Target, a hemerythrin from Planctomycetota: MQPNEQDRPSAVLKAEHQVILRVLCVLDKLADRIEQGGEFPQKPLAQCVKFFRLFADACHHAKEEDLLFPVLESRGIPRDGGPIGVMLYEHQVARGLTRDMADALNAVGADAGAQSRFLRAARQYHELLTQHIFKEDNVLFNMGDRVLNPEDQSTMASRFCEVNCRVFEGKRREELSRIADDLESDCGDA

Starting minibinder, 66 residues: MSPEDQRRFRRLLRRAIALFMELHRLDRAIRESRSGRLRRALRRARRESFRLNEEVDRGQRELQER

The two are predicted to dock like this:
Amino acid sequence: MQPNEQDRPSAVLKAEHQVILRVLCVLDKLADRIEQGGEFPQKPLAQCVKFFRLFADACHHAKEEDLLFPVLESRGIPRDGGPIGVMLYEHQVARGLTRDMADALNAVGADAGAQSRFLRAARQYHELLTQHIFKEDNVLFNMGDRVLNPEDQSTMASRFCEVNCRVFEGKRREELSRIADDLESDCGDA
Amino acid sequence: MSPEDQRRFRRLLRRAIALFMELHRLDRAIRESRSGRLRRALRRARRESFRLNEEVDRGQRELQER
Repeated sequence: MQPNEQDRPSAVLKAEHQVILRVLCVLDKLADRIEQGGEFPQKPLAQCVKFFRLFADACHHAKEEDLLFPVLESRGIPRDGGPIGVMLYEHQVARGLTRDMADALNAVGADAGAQSRFLRAARQYHELLTQHIFKEDNVLFNMGDRVLNPEDQSTMASRFCEVNCRVFEGKRREELSRIADDLESDCGDA
Repeated sequence: MSPEDQRRFRRLLRRAIALFMELHRLDRAIRESRSGRLRRALRRARRESFRLNEEVDRGQRELQER
């Protein structure tokens, strides 16, 4: 039995990476405007952070951490001293940077350093996650597809479906994905 | 899979893992570079790459509409 190619775990994750990259691009453009002396765009930045917390972390990274990485490890891609450990560490760093952005957003207007802290975290997040995605899309997931057997793929595709059907702070995955569309529509003209 | 095929596969897998780790070390070195010029140039290049991909996607949609 062949699963639909769109439902292959690596394909699902790569497609989600494209949505994440769109929001990363918006974040970077907004950061440029702030550095060039523009107003601090509180609402669009809050939407970026919401997207990263829920779509990128609670949904996307959860599938990797809970479902993909354990099976890759069991098939010979090492965690300690290897790719899985690198990915898990970078997820934790990214999670911390998202928290730093959220905290800085809450402090804007009350703390003179908050804008600088937001910018620093946003740039670091953009740099980290862009290269993180490149390593997954072009190296790790390709290795993964070679070590996973058809049963691994079929079982994991089913488990991905279960995660994708969850509600994240009242929003479905598709609603969270739409944040990227909204951000590009609102921010592309500026 | 024969024992020889298994050994060959494991050797190839080890090489792929080593490549991943080298790519990761290069990624870190660039991010930790003290050269502001290098970091800004890399950020611009990534942004240009993303913009180009958006243009390609738009062009493909326009061709499909014809």

The site is a mostly helical face of the target, edged by a loop bearing Pro78 and Gly82. A nonpolar patch runs from Pro83, Val86 and Met87 across Val139 and Leu140 to Met143 and Val147, with the polar Glu90, Glu127, Gln131 and Lys135 alongside. The binder lays its first helix over this surface, while its second helix initially reaches toward the target's Leu21, Arg22 and Cys25.

All structures and binding outcomes here come from computational prediction, and none is an experimental measurement. Each round mutates the baseline, the best binder so far, and is compared with it.

## Round 1: M21H + F50W

With M21H + F50W, predicted binding is weaker. In the baseline, Met21 rests on the target's Gly82, Pro83 and Val86, and Phe50 on its Leu21, Arg22 and Cys25. The variant has no reliable pose. A polar ring replacing flexible methionine could be responsible, as could the bulkier tryptophan.

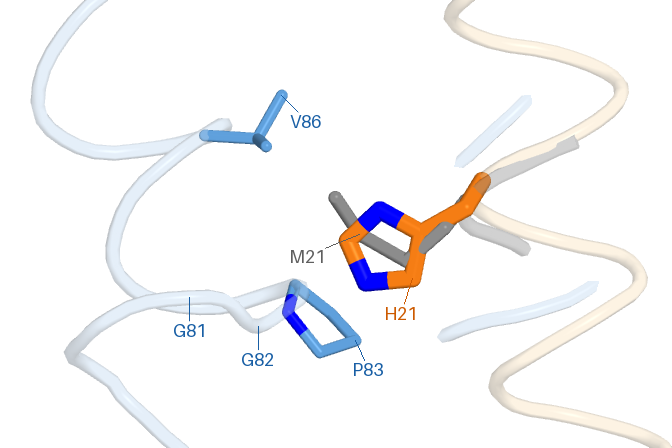
M21H near the target's Gly82, Pro83 and Val86, with the old side chain gray, the new one orange and target residues blue. In every panel, a dashed line is a polar contact in that particular model; the text goes by what most predictions agree on, which may be fewer bonds.

## Round 2: L13Y + F20N

L13Y + F20N is predicted to bind far worse, and cannot be placed with confidence. The binder's Leu13 normally covers the target's Met143 and Val147, while Phe20 nestles among Pro83, Val86, Met87, Lys135, Val139 and Leu140. Small, polar asparagine probably cannot fill that greasy space, though tyrosine may also fit poorly at 13.

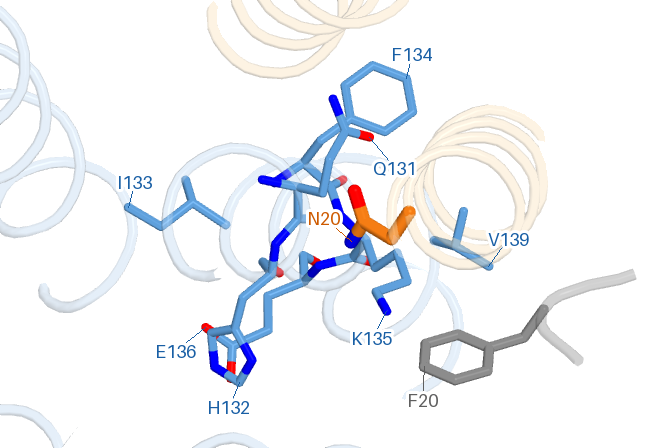
F20N, overlaid on the earlier pose, near the target's Phe134, Lys135 and Val139.

## Round 3: I17K

I17K underperforms in silico. Lysine touches the target's Pro78 and Pro83 just as isoleucine does, but the binder's Met21 slips off Pro83 and His24 loses its hydrogen bond to the target's Lys135. Prolines offer nothing to balance a positive charge, which may outweigh the new contacts made elsewhere with the target's Val139 and Gln131.

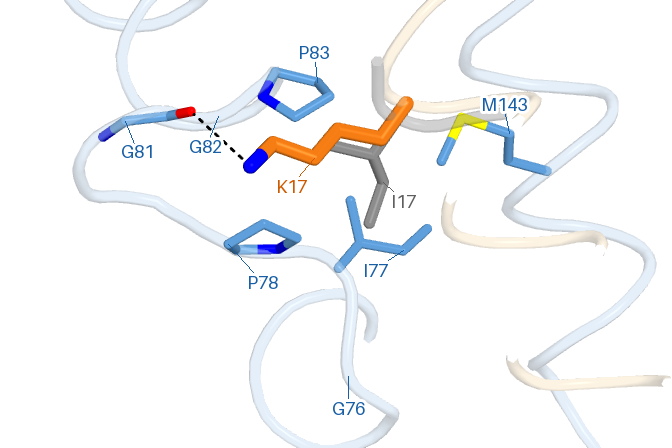
I17K beside the target's Pro78, Pro83 and Met143.

## Round 4: V56T

V56T makes predicted binding stronger and becomes the baseline. Valine, in the second helix, has no consistent partner, whereas threonine lies against the target's Arg146. The binder's Arg46 and Phe50 now meet the target's Phe134, and its Arg43 leaves both Asp28 and the similarly charged Arg123 of the target. Since threonine is about the size of valine but polar, the gain may reflect a better-seated second helix more than any added bulk.

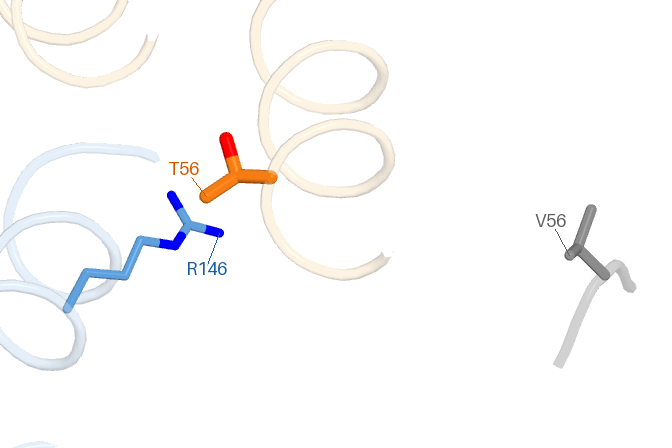
V56T beside the target's Arg146, with the old binder overlaid on the new pose.

## Round 5: R51E

R51E leaves predicted binding essentially unchanged, and the baseline stands. Neither side chain has a lasting contact with the target, which probably explains why even a charge reversal passes unnoticed.

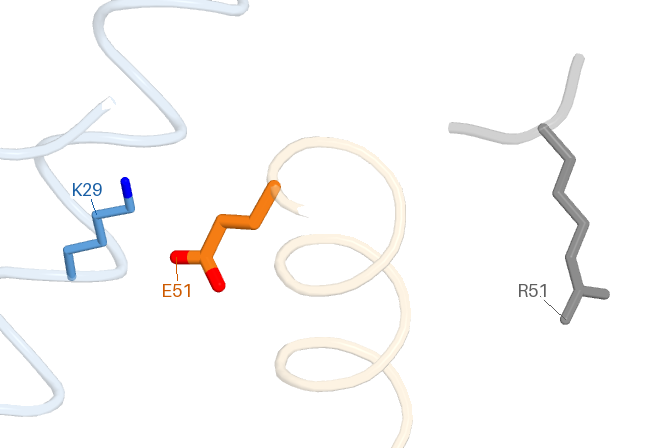
R51E and the target's Lys29, with the old binder overlaid on the new pose.

## Round 6: I17V + D57Y

Predicted binding is weaker for I17V + D57Y. The shorter valine keeps the target's Pro78 and Pro83 but no longer reaches Met143. Asp57 only grazes the target's Arg146, whereas tyrosine settles against Gln18. The pose shifts, and the binder's Phe50 leaves the target's Phe134. This pair alone cannot show which mutation is costly.

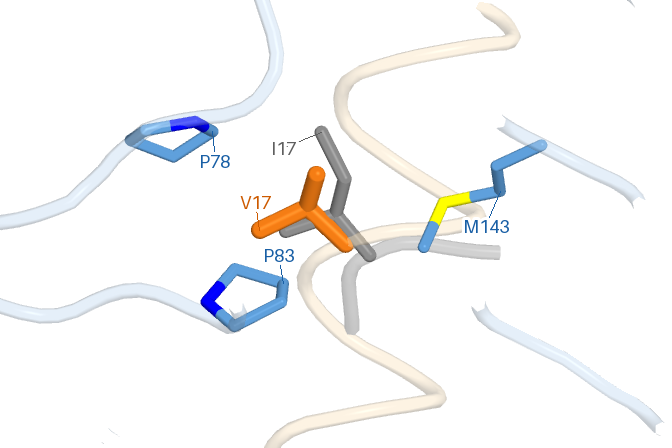
I17V with the target's Pro78, Pro83 and Met143.

## Round 7: F50S + D57E

F50S + D57E performs about as well as the baseline in silico and is not kept. Serine gives up the contacts of Phe50 with the target's Phe134 and Asn138, and glutamate loses the faint touch of Asp57 on Arg146. Unless the mutations offset each other, the aromatic ring at 50 contributes little.

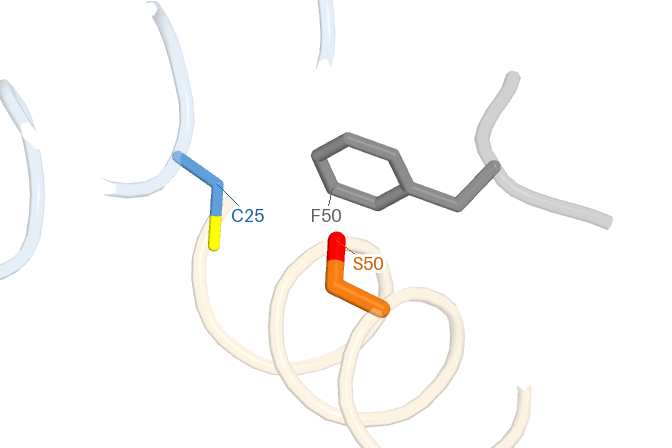
F50S and the target's Cys25, with the old binder overlaid on the new pose.

## Round 8: F20E

F20E is predicted to bind far worse, with no dependable pose. Here the loss of the binder's Phe20 is isolated. Glutamate would put a charge among the target's Val86, Met87, Val139 and Leu140, and nearby Lys135 evidently cannot compensate. Together with round 2, this suggests that the pocket needs a large nonpolar occupant.

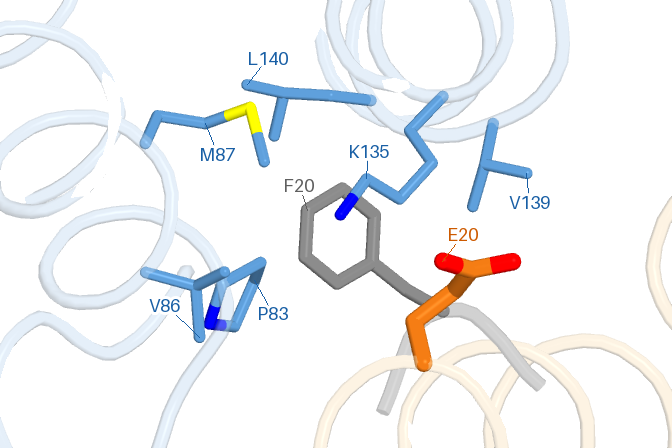
F20E among the target's Pro83, Val86, Met87, Lys135, Val139 and Leu140.

## Round 9: D57Y

On its own, D57Y underperforms in silico. Tyrosine trades a marginal contact with the target's Arg146 for one with Gln18, and the binder's Asn53 loses its hydrogen bond to the target's Asn142. The binder's Arg31 gains a salt bridge to Glu90 but approaches the positive Lys135. The bulky ring may unsettle the second helix, and it could account for round 6 without any harm from valine.

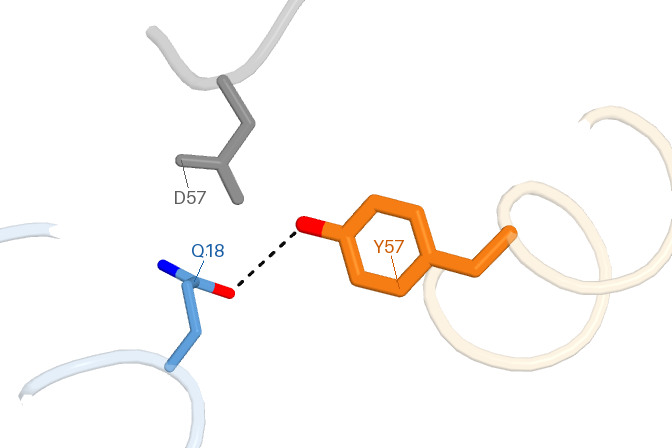
D57Y near the target's Gln18, with the old binder overlaid on the new pose.

## Round 10: R46N

R46N weakens predicted binding. Asparagine still touches the target's Phe134, but the binder's Phe50 no longer does, and Arg31 loses its hydrogen bond to the target's Gln131. The binder's Asp27 also comes close to the like-charged Glu90. The long arginine may help hold both helices in register, although the local contact does not explain the loss.

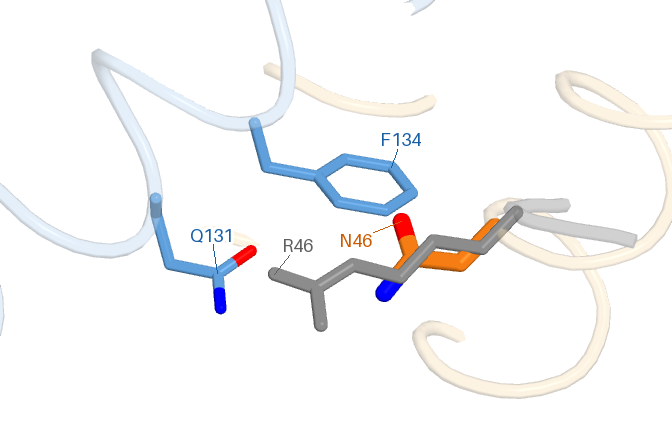
R46N near the target's Gln131 and Phe134.

## Round 11: D27N

D27N outperforms the baseline in silico and replaces it. Aspartate forms a salt bridge with the target's Lys135 and a backbone hydrogen bond with Gln131. Asparagine still lies against Gln131 and now hydrogen-bonds to Lys135, while the binder's Leu23 gains contact with the target's Phe134. A salt bridge is not automatically the better choice: the neutral amide plausibly satisfies the lysine without bringing negative charge toward the target's Glu90.

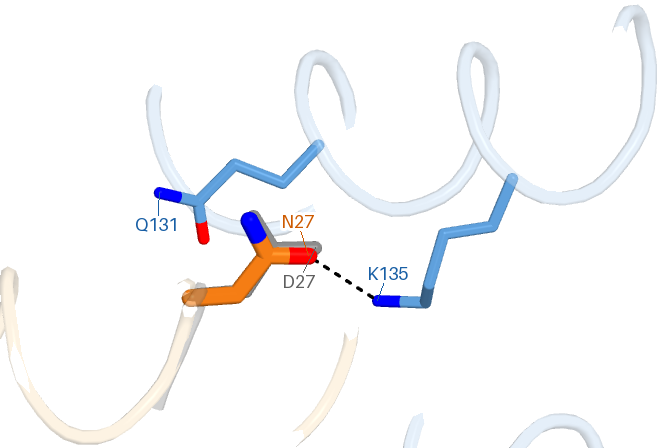
D27N with the target's Gln131 and Lys135.

## Round 12: F50Y

Predicted binding is much the same with F50Y, so phenylalanine stays. Tyrosine retains the target's Phe134 and lets go of Asn138. As in round 7, position 50 appears tolerant.

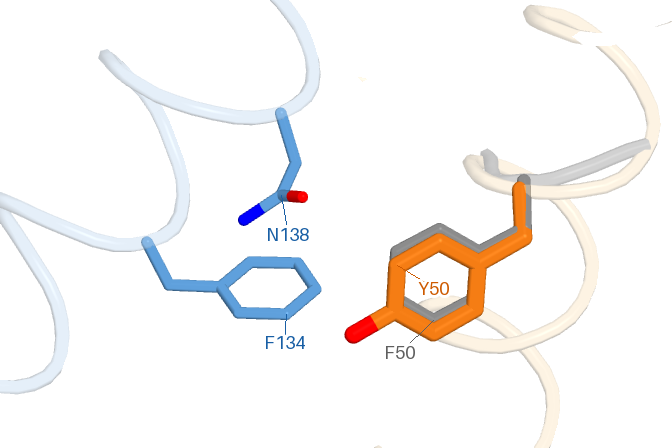
F50Y beside the target's Phe134 and Asn138.

## Round 13: A16V + N27I

With A16V + N27I, predicted binding is far weaker. Valine touches the target's Met143, as alanine does. Isoleucine sits against Gln131 and Lys135 but cannot make asparagine's hydrogen bond. The binder's His24 gains a hydrogen bond to the target's Lys135 and loses the one to Glu90. Disruption of this polar network is a likely cause, though crowding at 16 is also possible, and both new residues are β-branched, a shape that helices tend to disfavor.

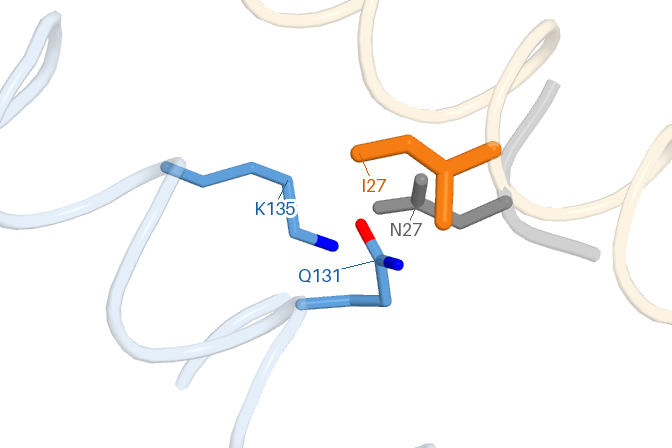
N27I with the target's Gln131 and Lys135.

## Round 14: L13Q + A16S

The L13Q + A16S variant is predicted to bind worse. Both new residues hydrogen-bond to the target's Arg146, and serine keeps alanine's contact with Met143. Glutamine, however, abandons the packing of Leu13 on Met143 and Val147, and the binder's Asp57 loses a salt bridge to Arg146. Exposed hydrogen bonds compete with water and probably do not repay the lost nonpolar cover.

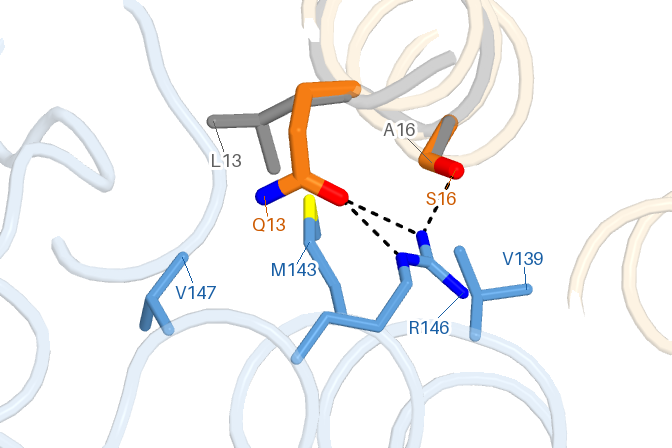
L13Q + A16S near the target's Val139, Met143, Arg146 and Val147.

## Round 15: I17H + E32A

I17H + E32A is predicted to bind better and becomes the baseline. Histidine keeps the target's Pro78 and Pro83 but not Met143, and neither residue at 32 steadily touches the target. The binder also loses the contact from Met21 to Pro83 and the salt bridge from Asp57 to Arg146, so the contacts do not explain the gain. A flat, largely uncharged ring may suit the prolines better than lysine does, or alanine may steady the helix. Neither mutation is tested alone.

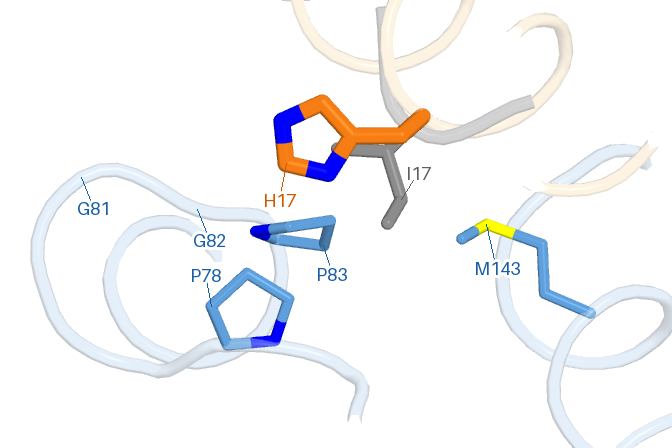
I17H beside the target's Pro78, Gly82, Pro83 and Met143.

## Round 16: F50V + Q60R

F50V + Q60R underperforms in silico. Valine loses the contact of Phe50 with the target's Phe134. At 60, glutamine's hydrogen bond to the target's Arg146 gives way to two positive charges side by side. Because position 50 has tolerated serine and tyrosine, repulsion is the likelier cause, though it is not isolated.

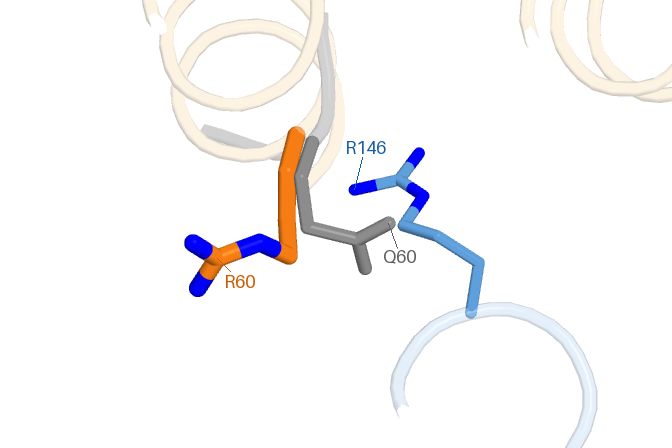
Q60R next to the target's Arg146.

## The resulting design

The best design is the baseline from round 15, carrying I17H + D27N + E32A + V56T. It is predicted to bind far better than the starting binder, and its interface is modelled with confidence.

Final sequence: MSPEDQRRFRRLLRRAHALFMELHRLNRAIRASRSGRLRRALRRARRESFRLNEETDRGQRELQER

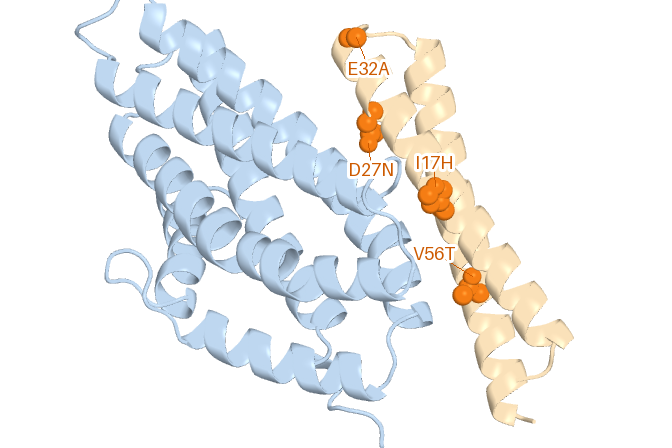
The final complex, with the target pale blue, the binder pale orange and side chains that differ from the start as orange spheres.

## What this target wants

The predictions favor a nonpolar core on the binder's first helix. Phe20 is the clearest requirement, filling the pocket around the target's Val86, Met87, Val139 and Leu140. Leu13 and the small Ala16 cover the target's Met143, and Met21 rests on its Gly82 and Val86, although these positions change only in paired mutations. At 17, histidine or isoleucine suits the target's prolines.

Around that core, the predictions favor mostly neutral polar side chains facing the target's charges: His24 toward Glu90, Asn27 toward Lys135, and Thr56 and Gln60 toward Arg146. The binder's Arg46 is preferred to asparagine beside the target's Phe134, and its Asn53 hydrogen-bonds to the target's Asn138 and Asn142. Positions 50 and 51 allow more freedom.

The predictions argue against a polar or charged residue at 20, lysine at 17 and tyrosine at 57. Less certainly, they also disfavor a polar residue at 13, a nonpolar one at 27 and a positive charge at 60.